# Side-chain substitutions in a minibinder against a bacterial nucleotidyltransferase

The site on this bacterial nucleotidyltransferase posed a problem of mixed chemistry. Its largely helical surface placed aromatic and aliphatic side chains among lysine, arginine and acidic residues, so a binder had to cover nonpolar patches while accommodating the charges around them. All structures and binding outcomes described here came from computation, and none was measured.

Target sequence: MAKNPSKNVILGKIDISSLLMAYQKSESGLRNAKTDLEKAGAIQYFEFTFELAWKTMRRILVDRGKTLNSPKTVFREAALEHLIEDPEIWFSFINDRNETVHTYNHKKAHEIFSHLNSFDDEMKKFIRNIQHLDD

Starting binder sequence: MKRKIILEINGVEGTFEFDTDDYDVDDDDDNLTAQTLLLDFLEDVVKESGLKISVEEFLRQKDRLFREFKEIAREDAEQ

This is the structural model for those sequences.
Amino acid sequence: MAKNPSKNVILGKIDISSLLMAYQKSESGLRNAKTDLEKAGAIQYFEFTFELAWKTMRRILVDRGKTLNSPKTVFREAALEHLIEDPEIWFSFINDRNETVHTYNHKKAHEIFSHLNSFDDEMKKFIRNIQHLDD
Amino acid sequence: MKRKIILEINGVEGTFEFDTDDYDVDDDDDNLTAQTLLLDFLEDVVKESGLKISVEEFLRQKDRLFREFKEIAREDAEQ
């Protein structure tokens, strides 16, 4: 089945449409969340977006000949390749993602939610960088 | 194949339509895409329902919707 290449395809083969859609939901959720339920939703979108982001980084790096099997390794190499600026900030998001565990905890949710502005900032920079890879 | 998932909360019914041909049940990105779209669907139905459900119930429904999605997509892939 042929899909038309979209403007969301980078390096001629990496479709970032899912990443962009998840990020839009994460950003909107952060901006609009007021209730505990809305914050729980925003945290779920963060989890989905984080997973898509590091896997997109991995695909780009694999296209450049790397073999990478973990988020930490991916973030270190992504920083060396200028896809992101600071791998340590992205390491902190690993901790946040691991804390999005199966049982809701109000205190942990509040801590994670307080970090989402930083995640949004880093995602903006990452998305800008990868959208210009074909330039 | 076009399929749908129905969610009813407090008398409000939502329908999530999808084409199983667009998803590979073993592909992580497709599964994350489905989860994102299903969460958005759940939020819309909950908001329209006016019912204040607990966060625990909200997350339970999120997981149930994805489980139902996976069952439907897997069943179609086996045909």

The 79-residue binder initially engaged the site mainly through two helices. The first lay along target M21, Y45, F48 and L52, with binder D28, D29 and D40 forming salt bridges to target K55, R59 and K25, respectively. The second covered target L37, Q44 and Y104. Each design was built on, and compared with, the best sequence so far, termed the parent. All substitutions were in the binder.

## 1. L32I+Q35R+K62V

The L32I+Q35R+K62V variant was predicted to bind far less tightly than the parent. In the binder's first helix, I32 kept leucine's contacts with target F48 and L52 but lost target E51, while R35 still lay against target F48. In the second helix, valine could not reproduce the hydrogen bond from binder K62 to target Q44. Binder D40 also lost its backbone hydrogen bond to target Y45. Any of these losses could have contributed.

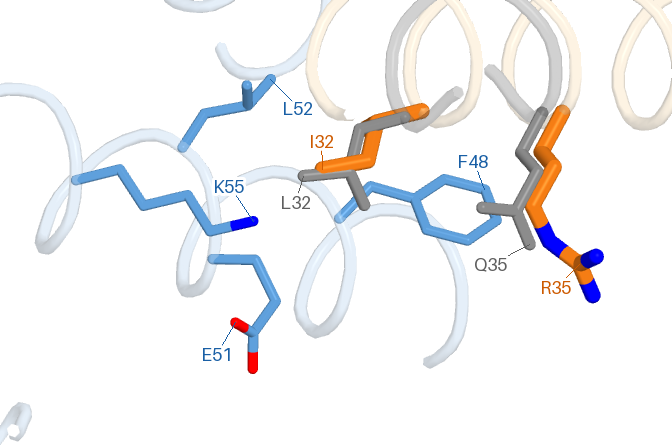
L32I and Q35R are shown near target F48, E51, L52 and K55, with old side chains gray, new ones orange and target residues blue. Throughout, dashed lines are the polar contacts of just the one model drawn; some don't hold up in repeat predictions, and the text doesn't count them.

## 2. Q35W+E43I+V55L

Modelled with the target, Q35W+E43I+V55L appeared to be a much weaker binder. Binder W35 remained against target F48, and binder I43 still touched target Y45 but could not hydrogen-bond to it as glutamate had. Binder V55 had contacted target D36, L37, A40 and Y104, whereas leucine retained only Y104, suggesting that the longer side chain fitted poorly there.

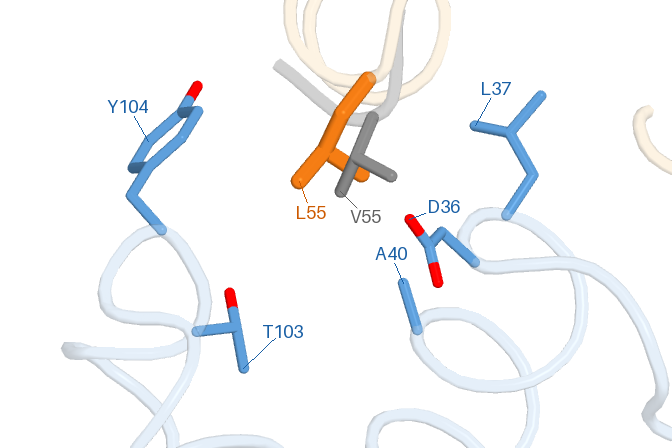
V55L is shown with target D36, L37, A40, T103 and Y104.

## 3. L32M+K62R

Applied to the parent, L32M+K62R was predicted to disfavor binding strongly. Both substitutions preserved their local contacts: binder M32 with target F48, E51 and L52, and binder R62 with target Q44, including the hydrogen bond. Elsewhere, however, binder D28 lost its salt bridge to target K55, and binder D29 and T36 lost contact with target L52 and Y45, respectively. The longer side chains may have disturbed the seating of the first helix.

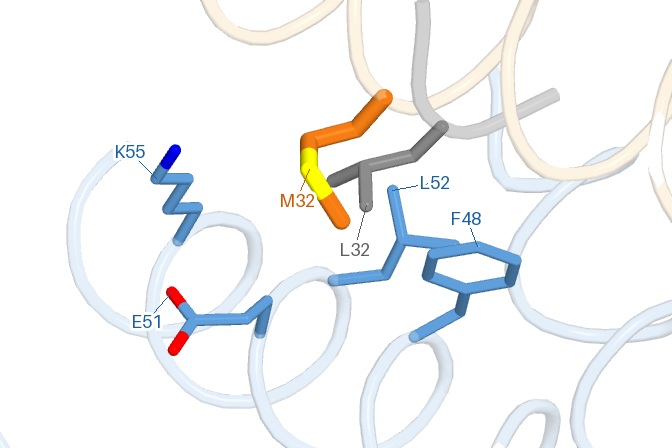
L32M is shown with target F48, E51, L52 and K55.

## 4. D28A+F58A+K62R

The D28A+F58A+K62R variant was expected to bind far less tightly than the parent. No reliable binding geometry emerged, so its new contacts were unknown. The alanines removed the carboxylate that had paired with target K55 and the ring that had covered target L37 and G41. Both were plausible costs, although K62R could also have contributed.

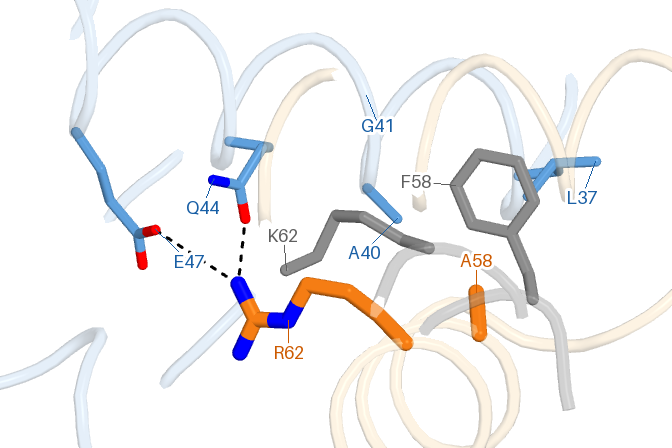
K62R and F58A are shown near target L37, A40, G41, Q44 and E47.

## 5. T36Q+D40Y

In the model, T36Q+D40Y was seemingly a much weaker binder, and its placement on the target was uncertain. Binder T36 had nestled among target M21, A22, K25 and Y45, with binder D40 one helical turn away, paired with target K25. Enlarging both side chains may have crowded this part of the interface.

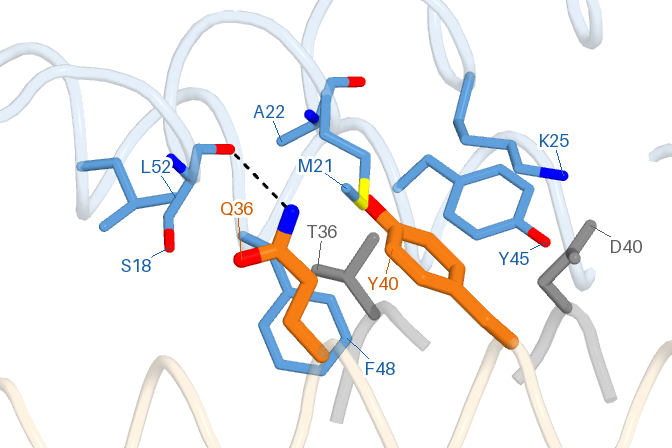
T36Q and D40Y are shown near target M21, A22, K25, Y45 and F48.

## 6. L32W+V55E

Introducing L32W+V55E strongly disfavored predicted binding and left the complex poorly defined. Tryptophan added considerable bulk where binder L32 had met target F48, E51 and L52. Glutamate put a negative charge where binder V55 had touched target L37 and the acidic target D36. Crowding and charge repulsion were both possible explanations.

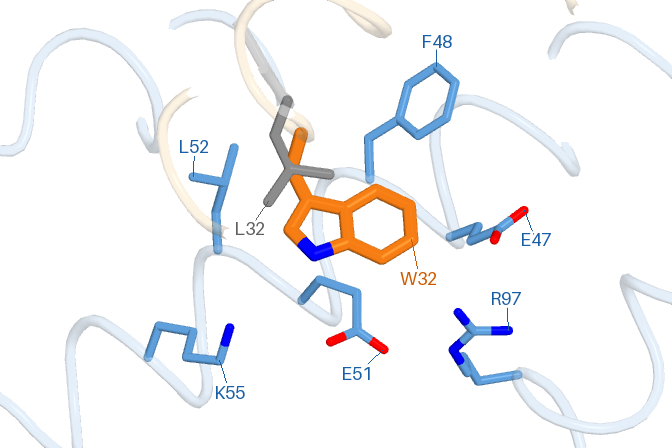
L32W is shown with target E47, F48, E51, L52, K55 and R97.

## 7. I53K+F58L

The I53K+F58L variant was computed to bind far less tightly than the parent and could not be placed reliably. Binder I53, in a loop, and binder F58, in the second helix, had both rested on target L37. A charged side chain and a smaller aliphatic one may have covered this nonpolar residue less well.

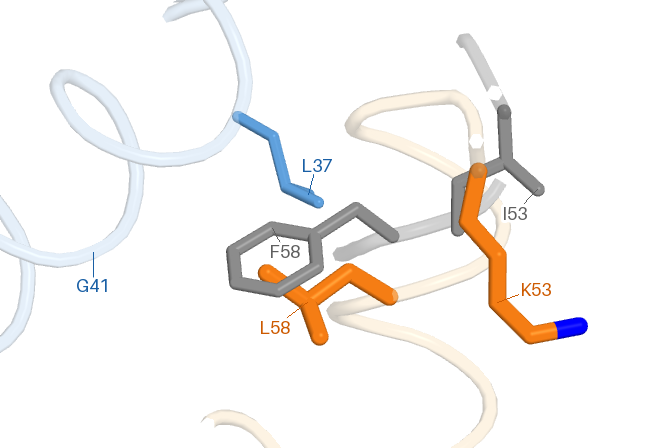
F58L and I53K are shown near target L37 and G41.

## 8. L39R+E43V

When modelled, L39R+E43V appeared to be a much weaker binder, again without a dependable geometry. Binder L39 had sat against target Q44, Y45 and F48, a largely aromatic setting in which burying arginine would probably be costly. Valine also removed the group through which binder E43 had hydrogen-bonded to target Y45.

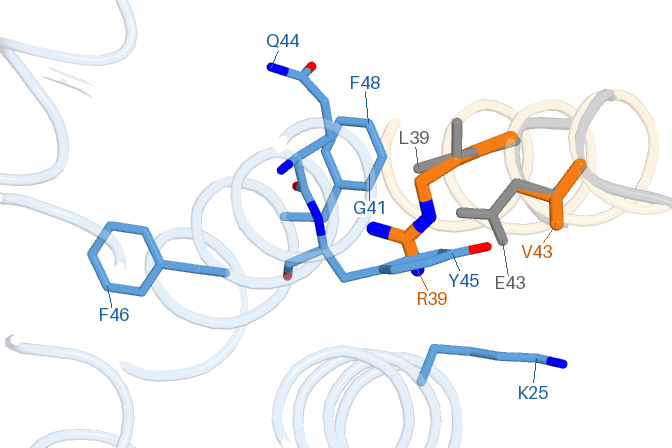
L39R and E43V are shown near target Q44, Y45 and F48, with the variant laid onto the parent's pose.

## 9. L37A+E43D

Applied to the parent, L37A+E43D was predicted to be roughly binding-neutral. Binder A37 no longer reached target M21, and binder D43 only grazed target K25 and Y45, without glutamate's hydrogen bond. Both original interactions therefore seemed dispensable, which suggested that losing this hydrogen bond did not by itself explain designs 2 and 8. The starting sequence remained the parent.

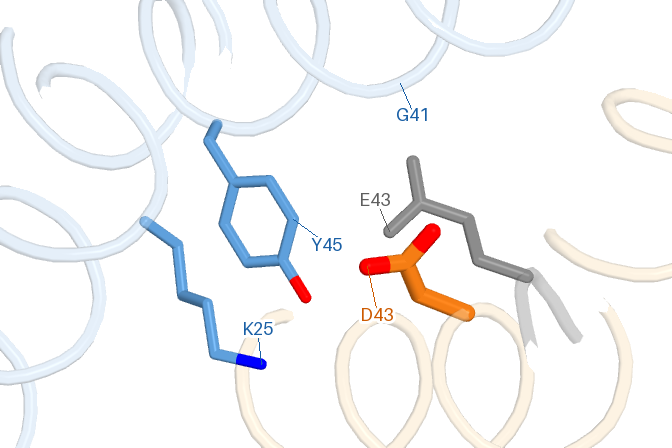
E43D is shown with target K25, G41 and Y45.

## 10. T33A+E68A

The T33A+E68A variant was predicted to bind more tightly than the parent. In the first helix, binder position 33 exchanged a hydrogen bond to target S18 for contact with the target's N-terminal M1. Binder position 68, in the second helix, made no persistent target contact before or after, and binder I53 largely withdrew from target L37. Alanine's preference for helices may have helped, but the contacts offered no clear explanation. This design became the parent.

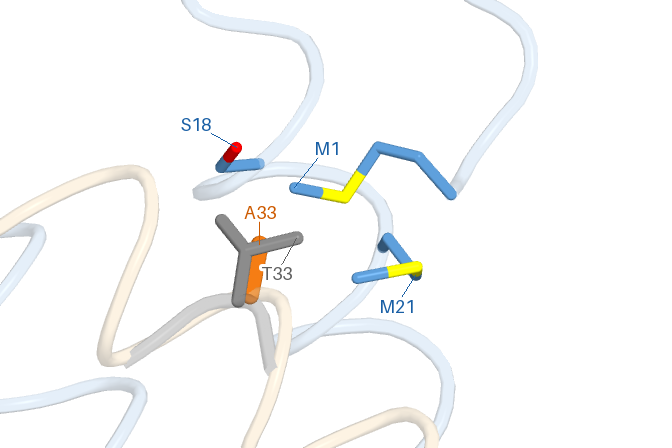
T33A is shown with target M1, S18 and M21.

## 11. D21S+D40S

Modelled in the complex, D21S+D40S was seemingly a stronger binder. Binder S40 replaced the salt bridge to target K25 with a hydrogen bond and kept the backbone hydrogen bond to target Y45. Binder position 21 lay in a loop and made no lasting target contact in either form. A small polar residue thus appeared sufficient at position 40, although the gain could have come from either substitution. Both were carried forward.

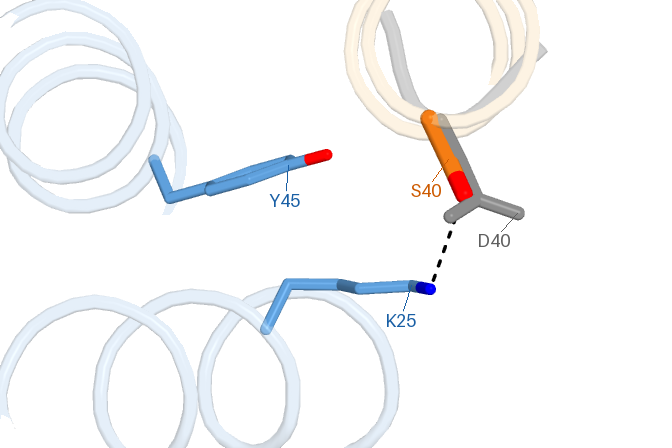
D40S is shown with target K25 and Y45.

## 12. D29N+I53M

Introducing D29N+I53M left predicted binding essentially unchanged, and the parent was retained. Binder N29 stayed against target L52 but, being uncharged, lost the salt bridge to target R59. Binder M53 only brushed target L37, as isoleucine had in this parent. The charge pair with target R59 therefore seemed to add little.

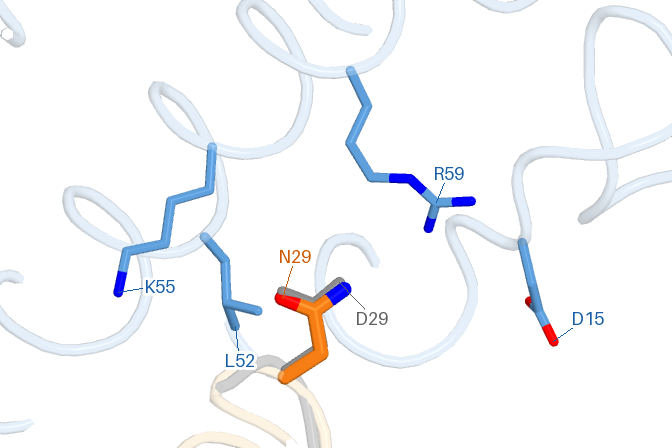
D29N is shown with target D15, L52, K55 and R59.

## 13. D28N+Q35E+F58Y

The D28N+Q35E+F58Y variant was expected to bind far less tightly than the parent. Binder N28 lost the salt bridge to target K55 and scarcely reached it. Binder E35 still met target F48, but now presented a charge to the ring, while binder Y58 kept target L37 and added target G41. Binder D29 also lost target L52, and binder T36 lost target K25 and Y45. As in design 3, the first helix may have been less well seated.

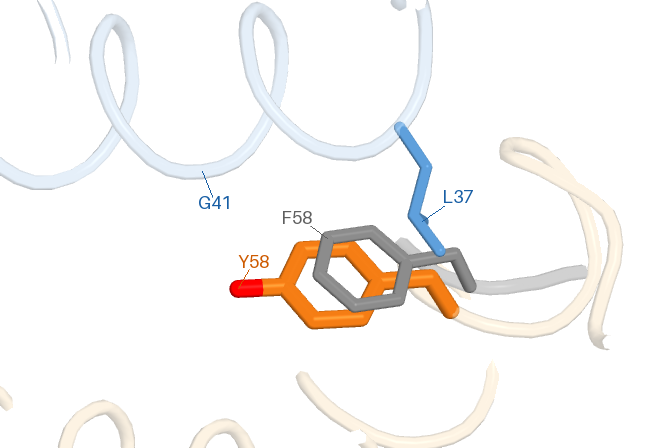
F58Y is shown with target L37 and G41.

## 14. F58L+L59H

In the model, F58L+L59H appeared to be a much weaker binder, with no trustworthy placement. Binder F58 had covered target L37, and binder L59 had lain against target Q44 and Y104. Removing the phenyl ring and adding a polar imidazole beside it probably eroded the second helix's nonpolar face.

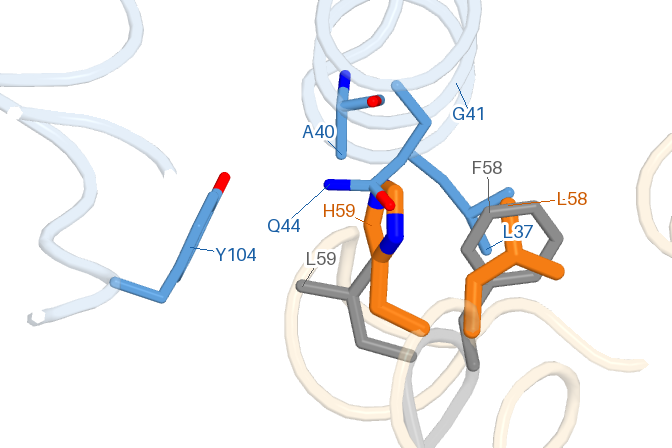
L59H and F58L are shown near target L37, A40, G41, Q44 and Y104, with the variant laid onto the parent's pose.

## 15. L37E+L39F

Applied to the parent, L37E+L39F was predicted to disfavor binding. Binder E37 touched target M1 in place of M21, while binder F39 kept leucine's contacts with target G41, Q44, Y45 and F48. However, binder D28 lost its salt bridge to target K55, and binder D29 and L32 lost target L52 and F48, respectively. Because design 9 had tolerated losing the target M21 contact, the ring's bulk or the new charge seemed the likelier cause.

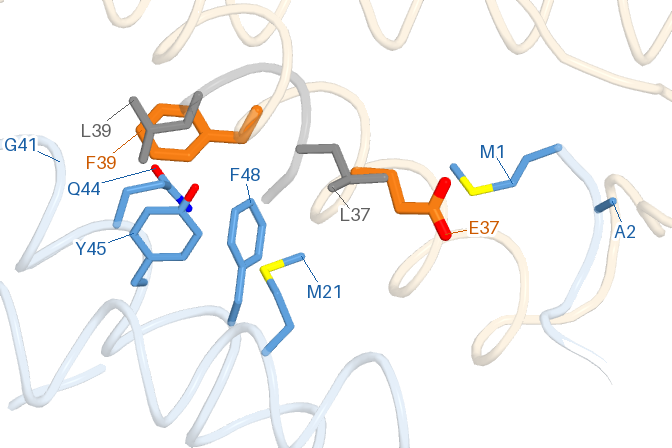
L39F and L37E are shown near target M1, M21, Q44, Y45 and F48.

## 16. V46I+E56K+R67E

The V46I+E56K+R67E variant was computed to bind about as tightly as the parent, which was kept. Binder I46 extended from the first helix just far enough to graze target L37, and binder F58 gained contact with target A40 and G41. Both charge reversals fell at second-helix positions that made no consistent target contact, which may explain why they were tolerated.

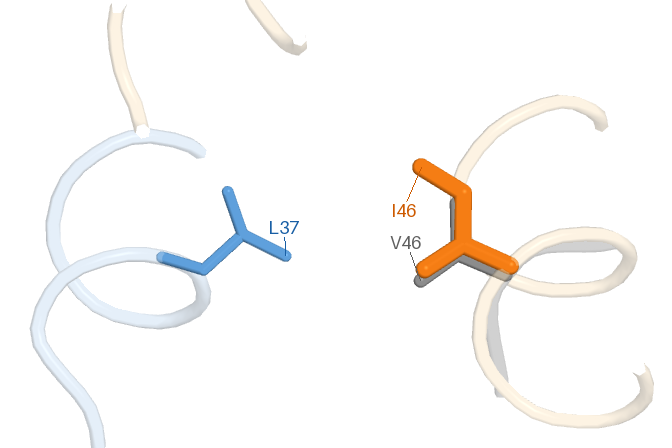
V46I is shown with target L37.

## 17. D27L+Q35E+V55I

Modelled with the target, D27L+Q35E+V55I was seemingly a much weaker binder, and its orientation was unresolved. Binder D27, in a loop, had made no stable target contact. Q35E again introduced a charge at a position facing target F48, and V55I enlarged a side chain lodged against target D36, L37 and Y104. Either could have been responsible, as could an altered loop.

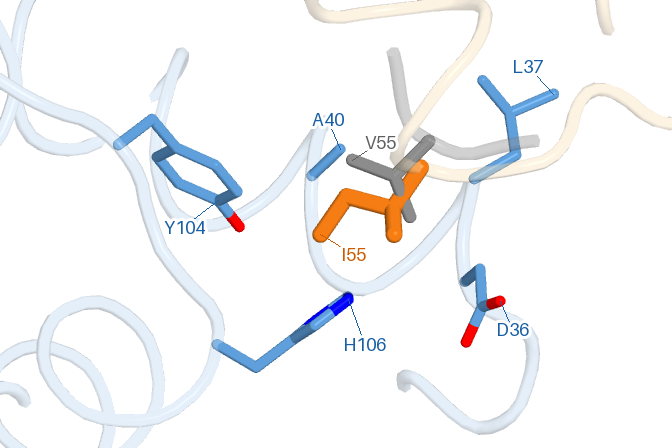
V55I is shown with target D36, L37, A40, Y104 and H106.

## 18. E17M+Y23W+E56A

Introducing E17M+Y23W+E56A favored predicted binding, and all three substitutions were retained. Binder positions 17, in a strand, and 23, in a loop, made no persistent target contact before or after, and binder A56 made only a new glancing contact with target Y104. Nearby, binder F58 gained target G41 and binder L59 gained target T103. The benefit may have been indirect, through a closer fit of the second helix.

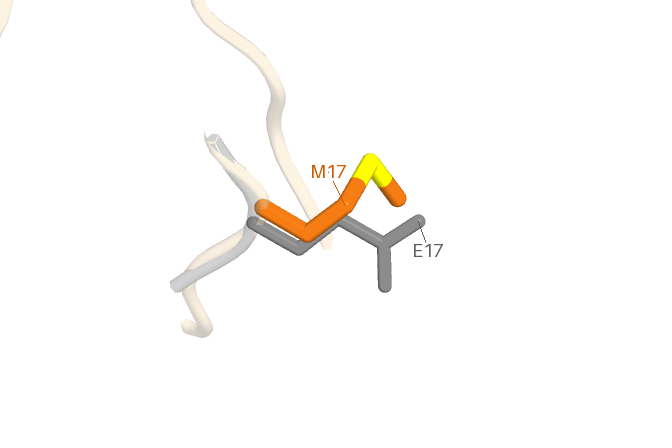
E17M is shown, with no target residue close enough to be drawn.

## The final design and the preferences of the site

Design 18 was the best overall and was predicted, with a confidently modelled interface, to bind far more strongly than the starting sequence. It carried E17M+D21S+Y23W+T33A+D40S+E56A+E68A.

Final binder sequence: MKRKIILEINGVEGTFMFDTSDWDVDDDDDNLAAQTLLLSFLEDVVKESGLKISVAEFLRQKDRLFRAFKEIAREDAEQ

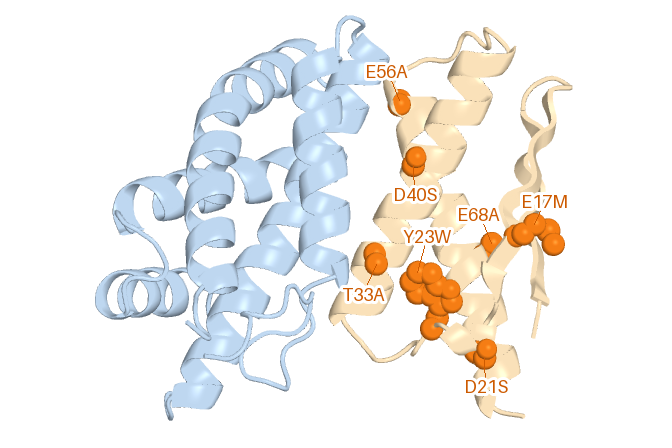
The final complex is shown with the target pale blue, the binder pale orange and side chains that differ from the start as orange spheres.

Because every design combined substitutions, individual preferences remained inferences. In the first helix, the predictions favored leucine at binder positions 32 and 39 against target F48 and its neighbors, neutral glutamine at 35 beside the same ring, and compact threonine at 36. They also favored aspartate at binder position 28, opposite target K55, and a small hydrogen-bonding residue at 40, near target K25. In the second helix, they favored binder V55 and F58 over target L37, binder L59 against target T103 and Y104, and binder K62 hydrogen-bonded to target Q44.

The salt bridges to target K25 and R59 and the hydrogen bond to target S18 appeared expendable. Predicted gains came from substitutions at the rim of the interface or outside it, and each improving design removed at least one acidic side chain. The predictions argued against adding bulk or charge to the closely fitted core, or replacing binder F58, and even conservative exchanges within that core appeared only in designs with weaker predicted binding.